Interviewer: A loop phenylalanine, ringed by binder side chains, marks this site on the bacterial DNA sulfur modification protein DndE. The binder is a nanobody, numbered sequentially along its chain.

The target sequence is: MIVKQIRLSQKAKERLSRLKSRTGINNWNVLCRWALCYSLKQGTIPANIEFGEESNLEMSWYTFTGENSEIYDSLMIAWCKKMGLETDSKTLAKYFRLNLERGISYLAGTKFITNIDDLLQLVMEG

The starting design is: EVQLVESGGGVVQPGGSLRLSCAASGFSIKFLPMSWVRQAPGKGPEWVSSIDPNGDRTLYADSVKGRFTISRDNSKNTLYLQMNSLRPEDTALYYCARDGGDDELEDLLVSSQGTLVTVSS

Computed backbone of the complex, before any changes:
């Protein structure tokens, strides 16, 4: 378990609403999982930014992961190792949030996502 | 080191052509939609063109449609912009970037130096 609760910035919530409209995916947790994976795939370390105002959008770790909690734990550990980062709990939590926020920003901003098939092709390619 | 390095800019007369390149190192562009953005002197950034990861879909700003062609060679980890029929208003510093931003994508512009294109009589 990387974090007990996932809370997103107000900007991230607004971006998720845009992405929901484009793709028809109604569940925030599904969009967040795709966003995380997309950011991790980029091959760069997200900038250490301040997120601004927090939104009222939050979910538990298990709401986010479903039954695949251990897969996301392993994914974050493997990503941090690949990027030359430490894998202590503080570092894992920090880069989980940074990647989640960056992934939401990237997917919501791309001009090539107009439906669910476009999203799947972008995230799953490779 | 993650880097995007633009090249191919220069001084050209109106009606001329230039081919810009953007070489990526430290990461692969294969899975990323990519963009060209330009910034004219004294103005804010302007989106020019975007290309999806496979090169199958391209998008252009109205001001450059029919004159500019975006392309990529994923085996060389490189993005290109062919600029034809250049006009003085195309004078700008040209940057490559990942296409994924909304109004907060200015951090991509900070990660590269750009290449200067000057179109003058």

What kind of evidence do we have on its variants?

Designer: Every structure and outcome here is computed, with no measured affinity behind it.

Interviewer: What does the binder substitution L59W do?

Designer: L59, just past the binder's CDR2 loop, rests against that phenylalanine, target F112, and its neighbour K111. The predicted effect is strongly negative. No reliable pose emerges, so I can only infer that tryptophan is too bulky for the space leucine fills.

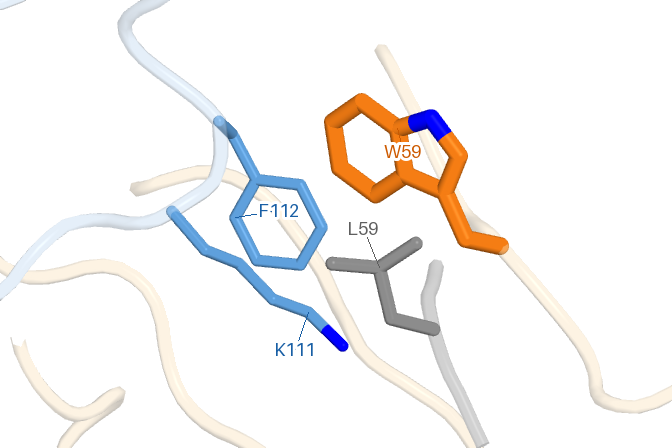
L59W beside target K111 and F112, with the old side chain gray, the new one orange and target residues blue. Throughout, dashed lines are the polar contacts of just the one model drawn; the text follows the consensus of the predictions, so the two can differ.

Interviewer: And R57N?

Designer: R57, in CDR2, lies against target F112, hydrogen bonds to its backbone and forms a salt bridge with target D118. This variant is inferior by the score. Its placement is uncertain, but asparagine probably lacks the reach and charge to serve both partners.

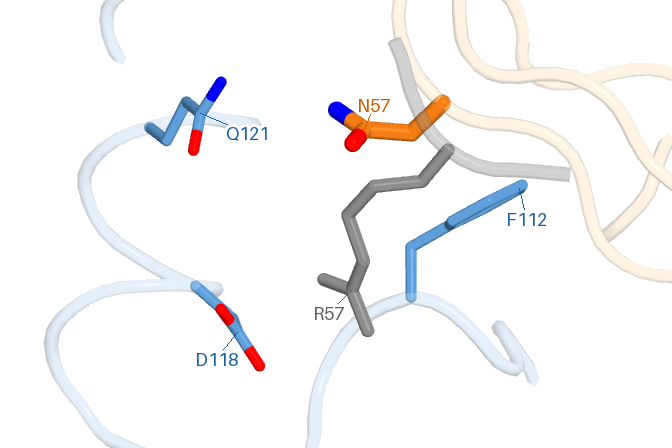
R57N with target F112, D118 and Q121.

Interviewer: How does P33M fare?

Designer: P33, in CDR1, nestles against target F112 and L122. By the score, methionine is far inferior. There is no dependable structure to inspect, though a long, flexible chain may fit poorly where a compact ring sits.

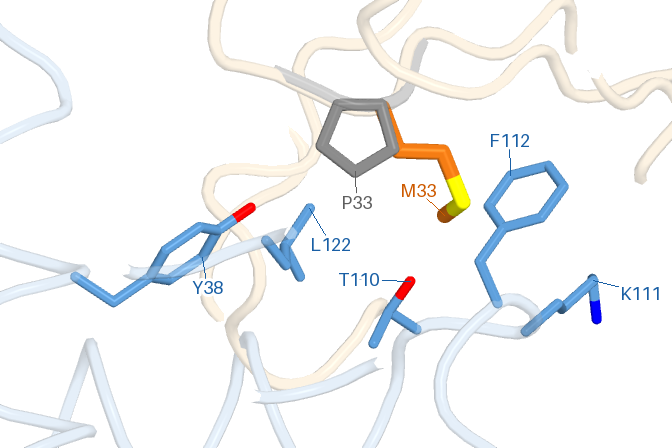
P33M laid onto the earlier design's pose, with target Y38, F112 and L122.

Interviewer: What about R98Y?

Designer: R98, at the base of CDR3, hydrogen bonds to target T44 and Y106 and leans on the latter, close to the like charge of target R102. The predicted effect is negative. Tyrosine yields no trustworthy pose. Perhaps arginine's contacts are worth more than relief from that repulsion.

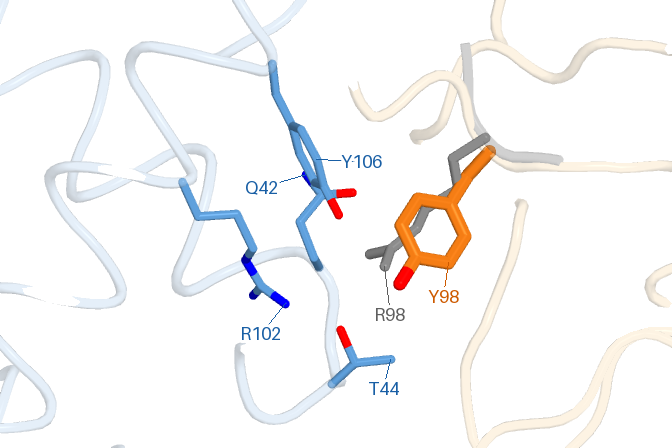
R98Y laid onto the earlier design's pose, with target Q42, T44, R102 and Y106.

Interviewer: What happens with R57G?

Designer: This removes the arginine spanning target F112 and D118. The variant is far inferior by the score to the working design, which is still the starting sequence. Its pose is unresolved. Glycine may cost more than asparagine because it drops the whole side chain and also loosens the backbone.

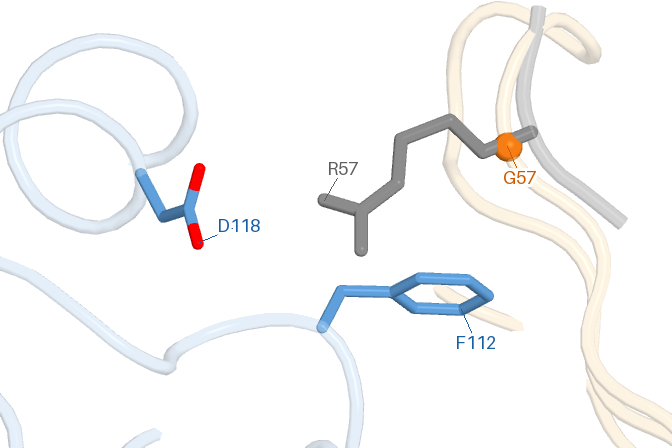
R57G with target F112 and D118.

Interviewer: And P33N?

Designer: Asparagine replaces the proline touching target F112 and L122, and the predicted effect is negative. The new contacts cannot be assigned. A polar amide probably suits this greasy patch poorly, but since hydrophobic methionine loses more, proline's shape or rigidity seems to matter too.

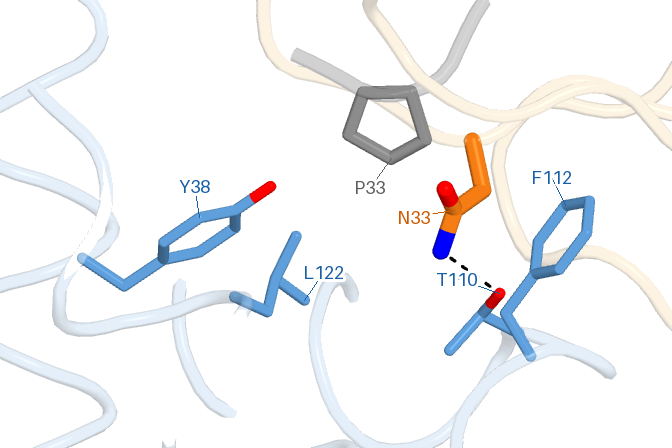
P33N with target Y38, T110, F112 and L122.

Interviewer: What does N54H change?

Designer: N54, in CDR2, touches target E125 and hydrogen bonds to it. The predicted effect is neutral, so asparagine stays. Histidine makes the same contacts, which suggests that either hydrogen bond donor can serve.

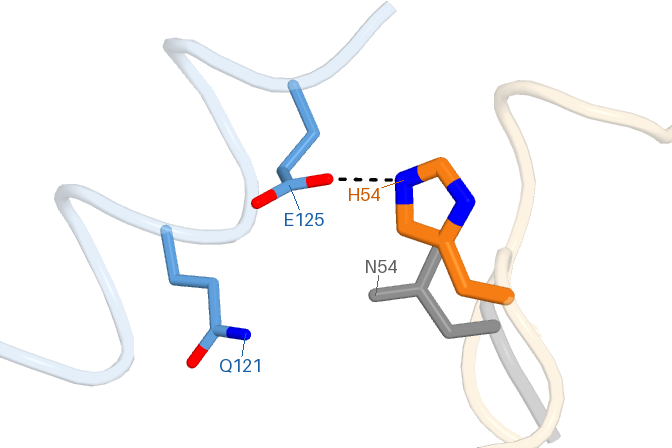
N54H with target Q121 and E125.

Interviewer: How about G101D?

Designer: G101, in CDR3, only grazes target G109. Here the predicted effect is strongly positive, and this variant becomes the working design. D101 forms a salt bridge with target R18 and settles against G109, with a hydrogen bond between their backbones. Binder D99 also gains a salt bridge with target K111. The added acid likely helps seat the loop among these basic residues.

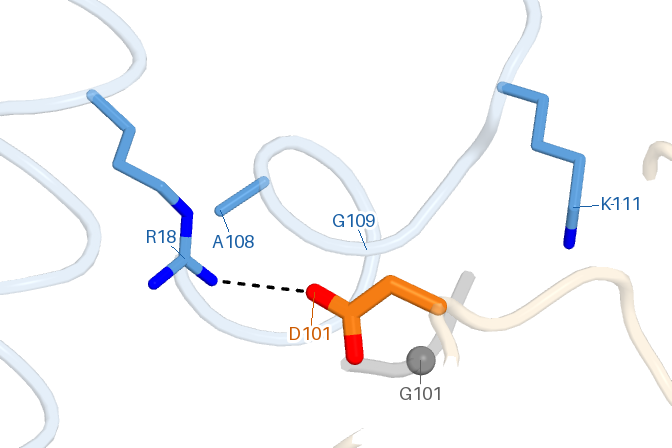
G101D with target R18, G109 and K111, the old binder laid onto the new pose.

Interviewer: What comes of D99Y?

Designer: Binder D99 lies along target T110, K111 and F112. Besides its salt bridge, it hydrogen bonds to T110 and the K111 backbone. Tyrosine is far inferior by the score. No convincing pose results, and I suspect the large, uncharged ring cannot reproduce that polar network.

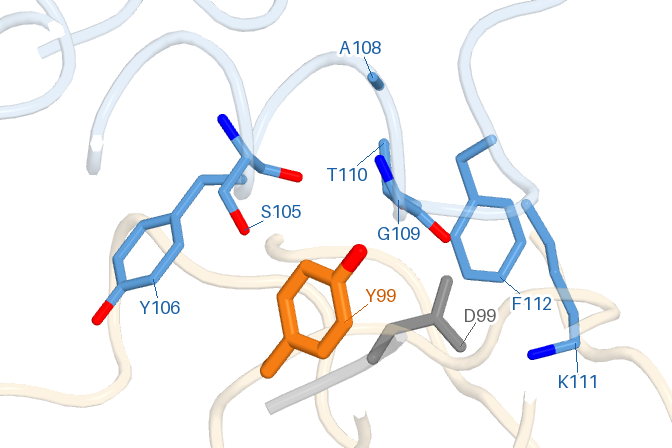
D99Y laid onto the earlier design's pose, with target Y106, T110, K111 and F112.

Interviewer: And D99E?

Designer: This lengthens the acid contacting target T110, K111 and F112 by one carbon. The predicted effect is strongly negative. Glutamate keeps the hydrogen bonds and packing but loses the K111 salt bridge, and new bridges from binder D103 to target K11 and R15 do not compensate. The exact position of the charge appears to matter.

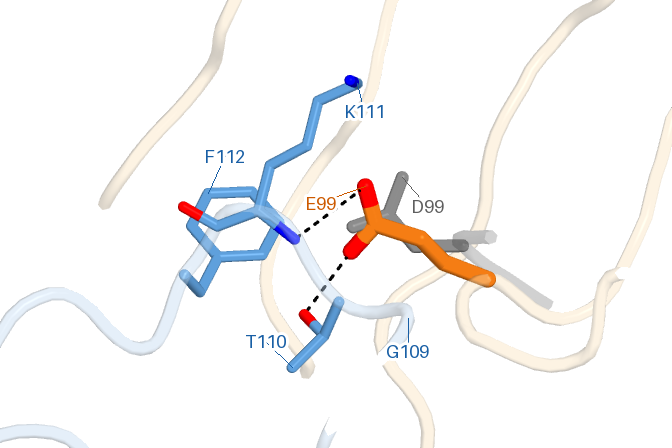
D99E with target G109, T110, K111 and F112.

Interviewer: What does D107E do?

Designer: D107, late in CDR3, has no lasting contact with the target. The variant is superior by the score, so D107E joins G101D in the working design. E107 makes no persistent contact either, and the interface does not explain the gain.

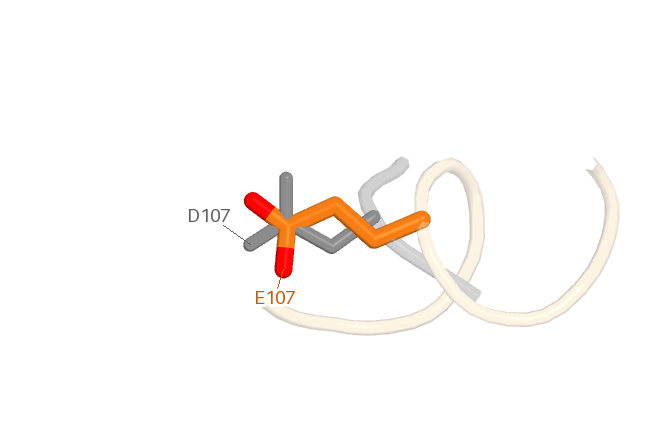
D107E on the binder, with no target residue near enough to draw.

Interviewer: How does D99N compare?

Designer: In the working design, D99 touches target T110, hydrogen bonds to it and to the K111 backbone, and pairs with the K111 charge. The amide has a large negative predicted effect. N99 instead hydrogen bonds to the backbone of target S105 and rests on G109. As the size hardly changes, aspartate's charge probably holds the original arrangement.

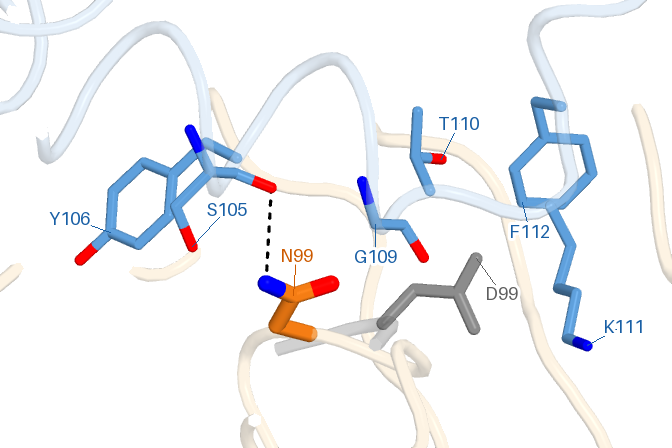
D99N with target S105, G109, T110 and K111.

Interviewer: What about D52N?

Designer: D52, in CDR2, sits against target F112. The score is about level, and the substitution is not kept. Asparagine touches the same residue, so that contact seems not to depend on charge.

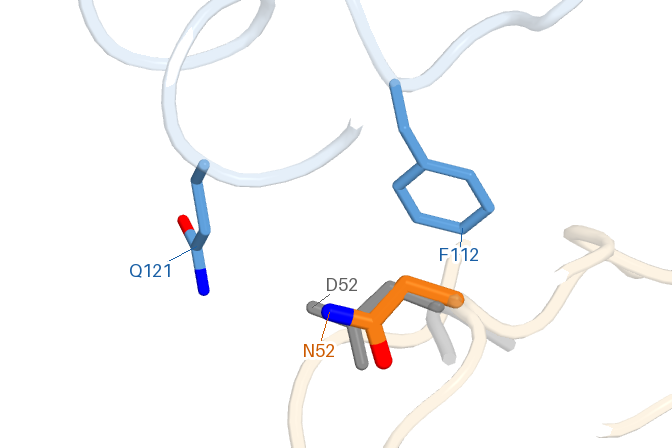
D52N with target F112 and Q121.

Interviewer: And L32V?

Designer: L32, in CDR1, fits against target Q42 and Y106. Valine comes out far inferior by the score. It merely brushes target Y38 and Q42, and the Y106 contact is gone. The shorter side chain presumably cannot span the gap to these helices.

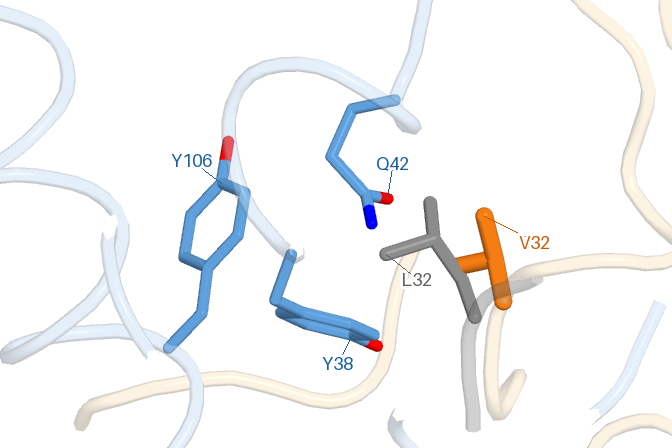
L32V with target Y38, Q42 and Y106.

Interviewer: What happens with D52Y?

Designer: A ring replaces the aspartate beside target F112. The predicted effect is roughly neutral, and D52 stays. Tyrosine keeps that contact and reaches target Q121 and L122, while binder E104 gains a salt bridge with target R15. Why these additions bring no benefit is unclear from the contacts.

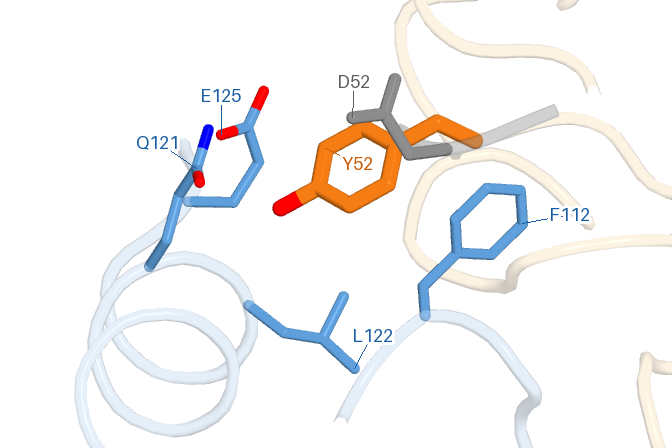
D52Y with target F112, Q121, L122 and E125.

Interviewer: Which design ranks highest overall?

Designer: G101D/D107E, which is far superior to the start by the score and has a confidently modelled interface.

Its sequence is: EVQLVESGGGVVQPGGSLRLSCAASGFSIKFLPMSWVRQAPGKGPEWVSSIDPNGDRTLYADSVKGRFTISRDNSKNTLYLQMNSLRPEDTALYYCARDGDDDELEELLVSSQGTLVTVSS

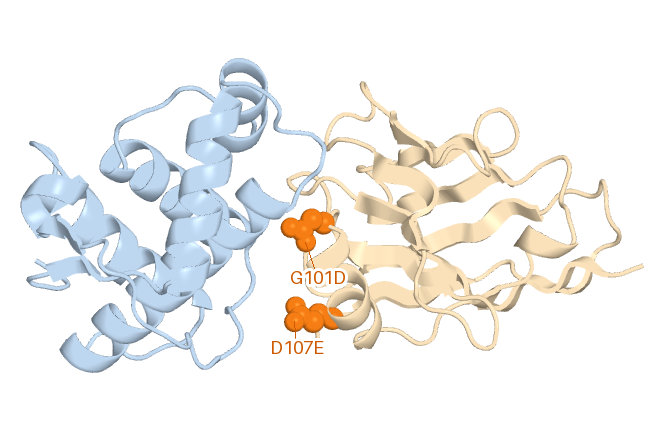
The whole final complex, with the target pale blue, the binder pale orange and the G101D/D107E side chains as orange spheres.

Interviewer: So what does this target want from a binder?

Designer: The predictions favor a close fit around target F112, with a compact proline at binder position 33, leucine at 59 and an arginine at 57 that also reaches target D118. Against target Y106, they favor leucine at binder position 32 and arginine at 98.

Along the target loop from G109 to K111, they favor aspartates at binder positions 99 and 101. At 99, both length and charge appear necessary. D101 keeps its backbone hydrogen bond to target G109 in the final model, though its bridge to R18 is no longer seen. Glutamate is preferred at binder position 107 for no evident reason, while 52 and 54 tolerate the replacements tried.

The predictions argue against bulk at binder positions 33 and 59, a polar amide at 33, shorter side chains at 32 and 57, tyrosine at 98, and even close relatives of aspartate at 99.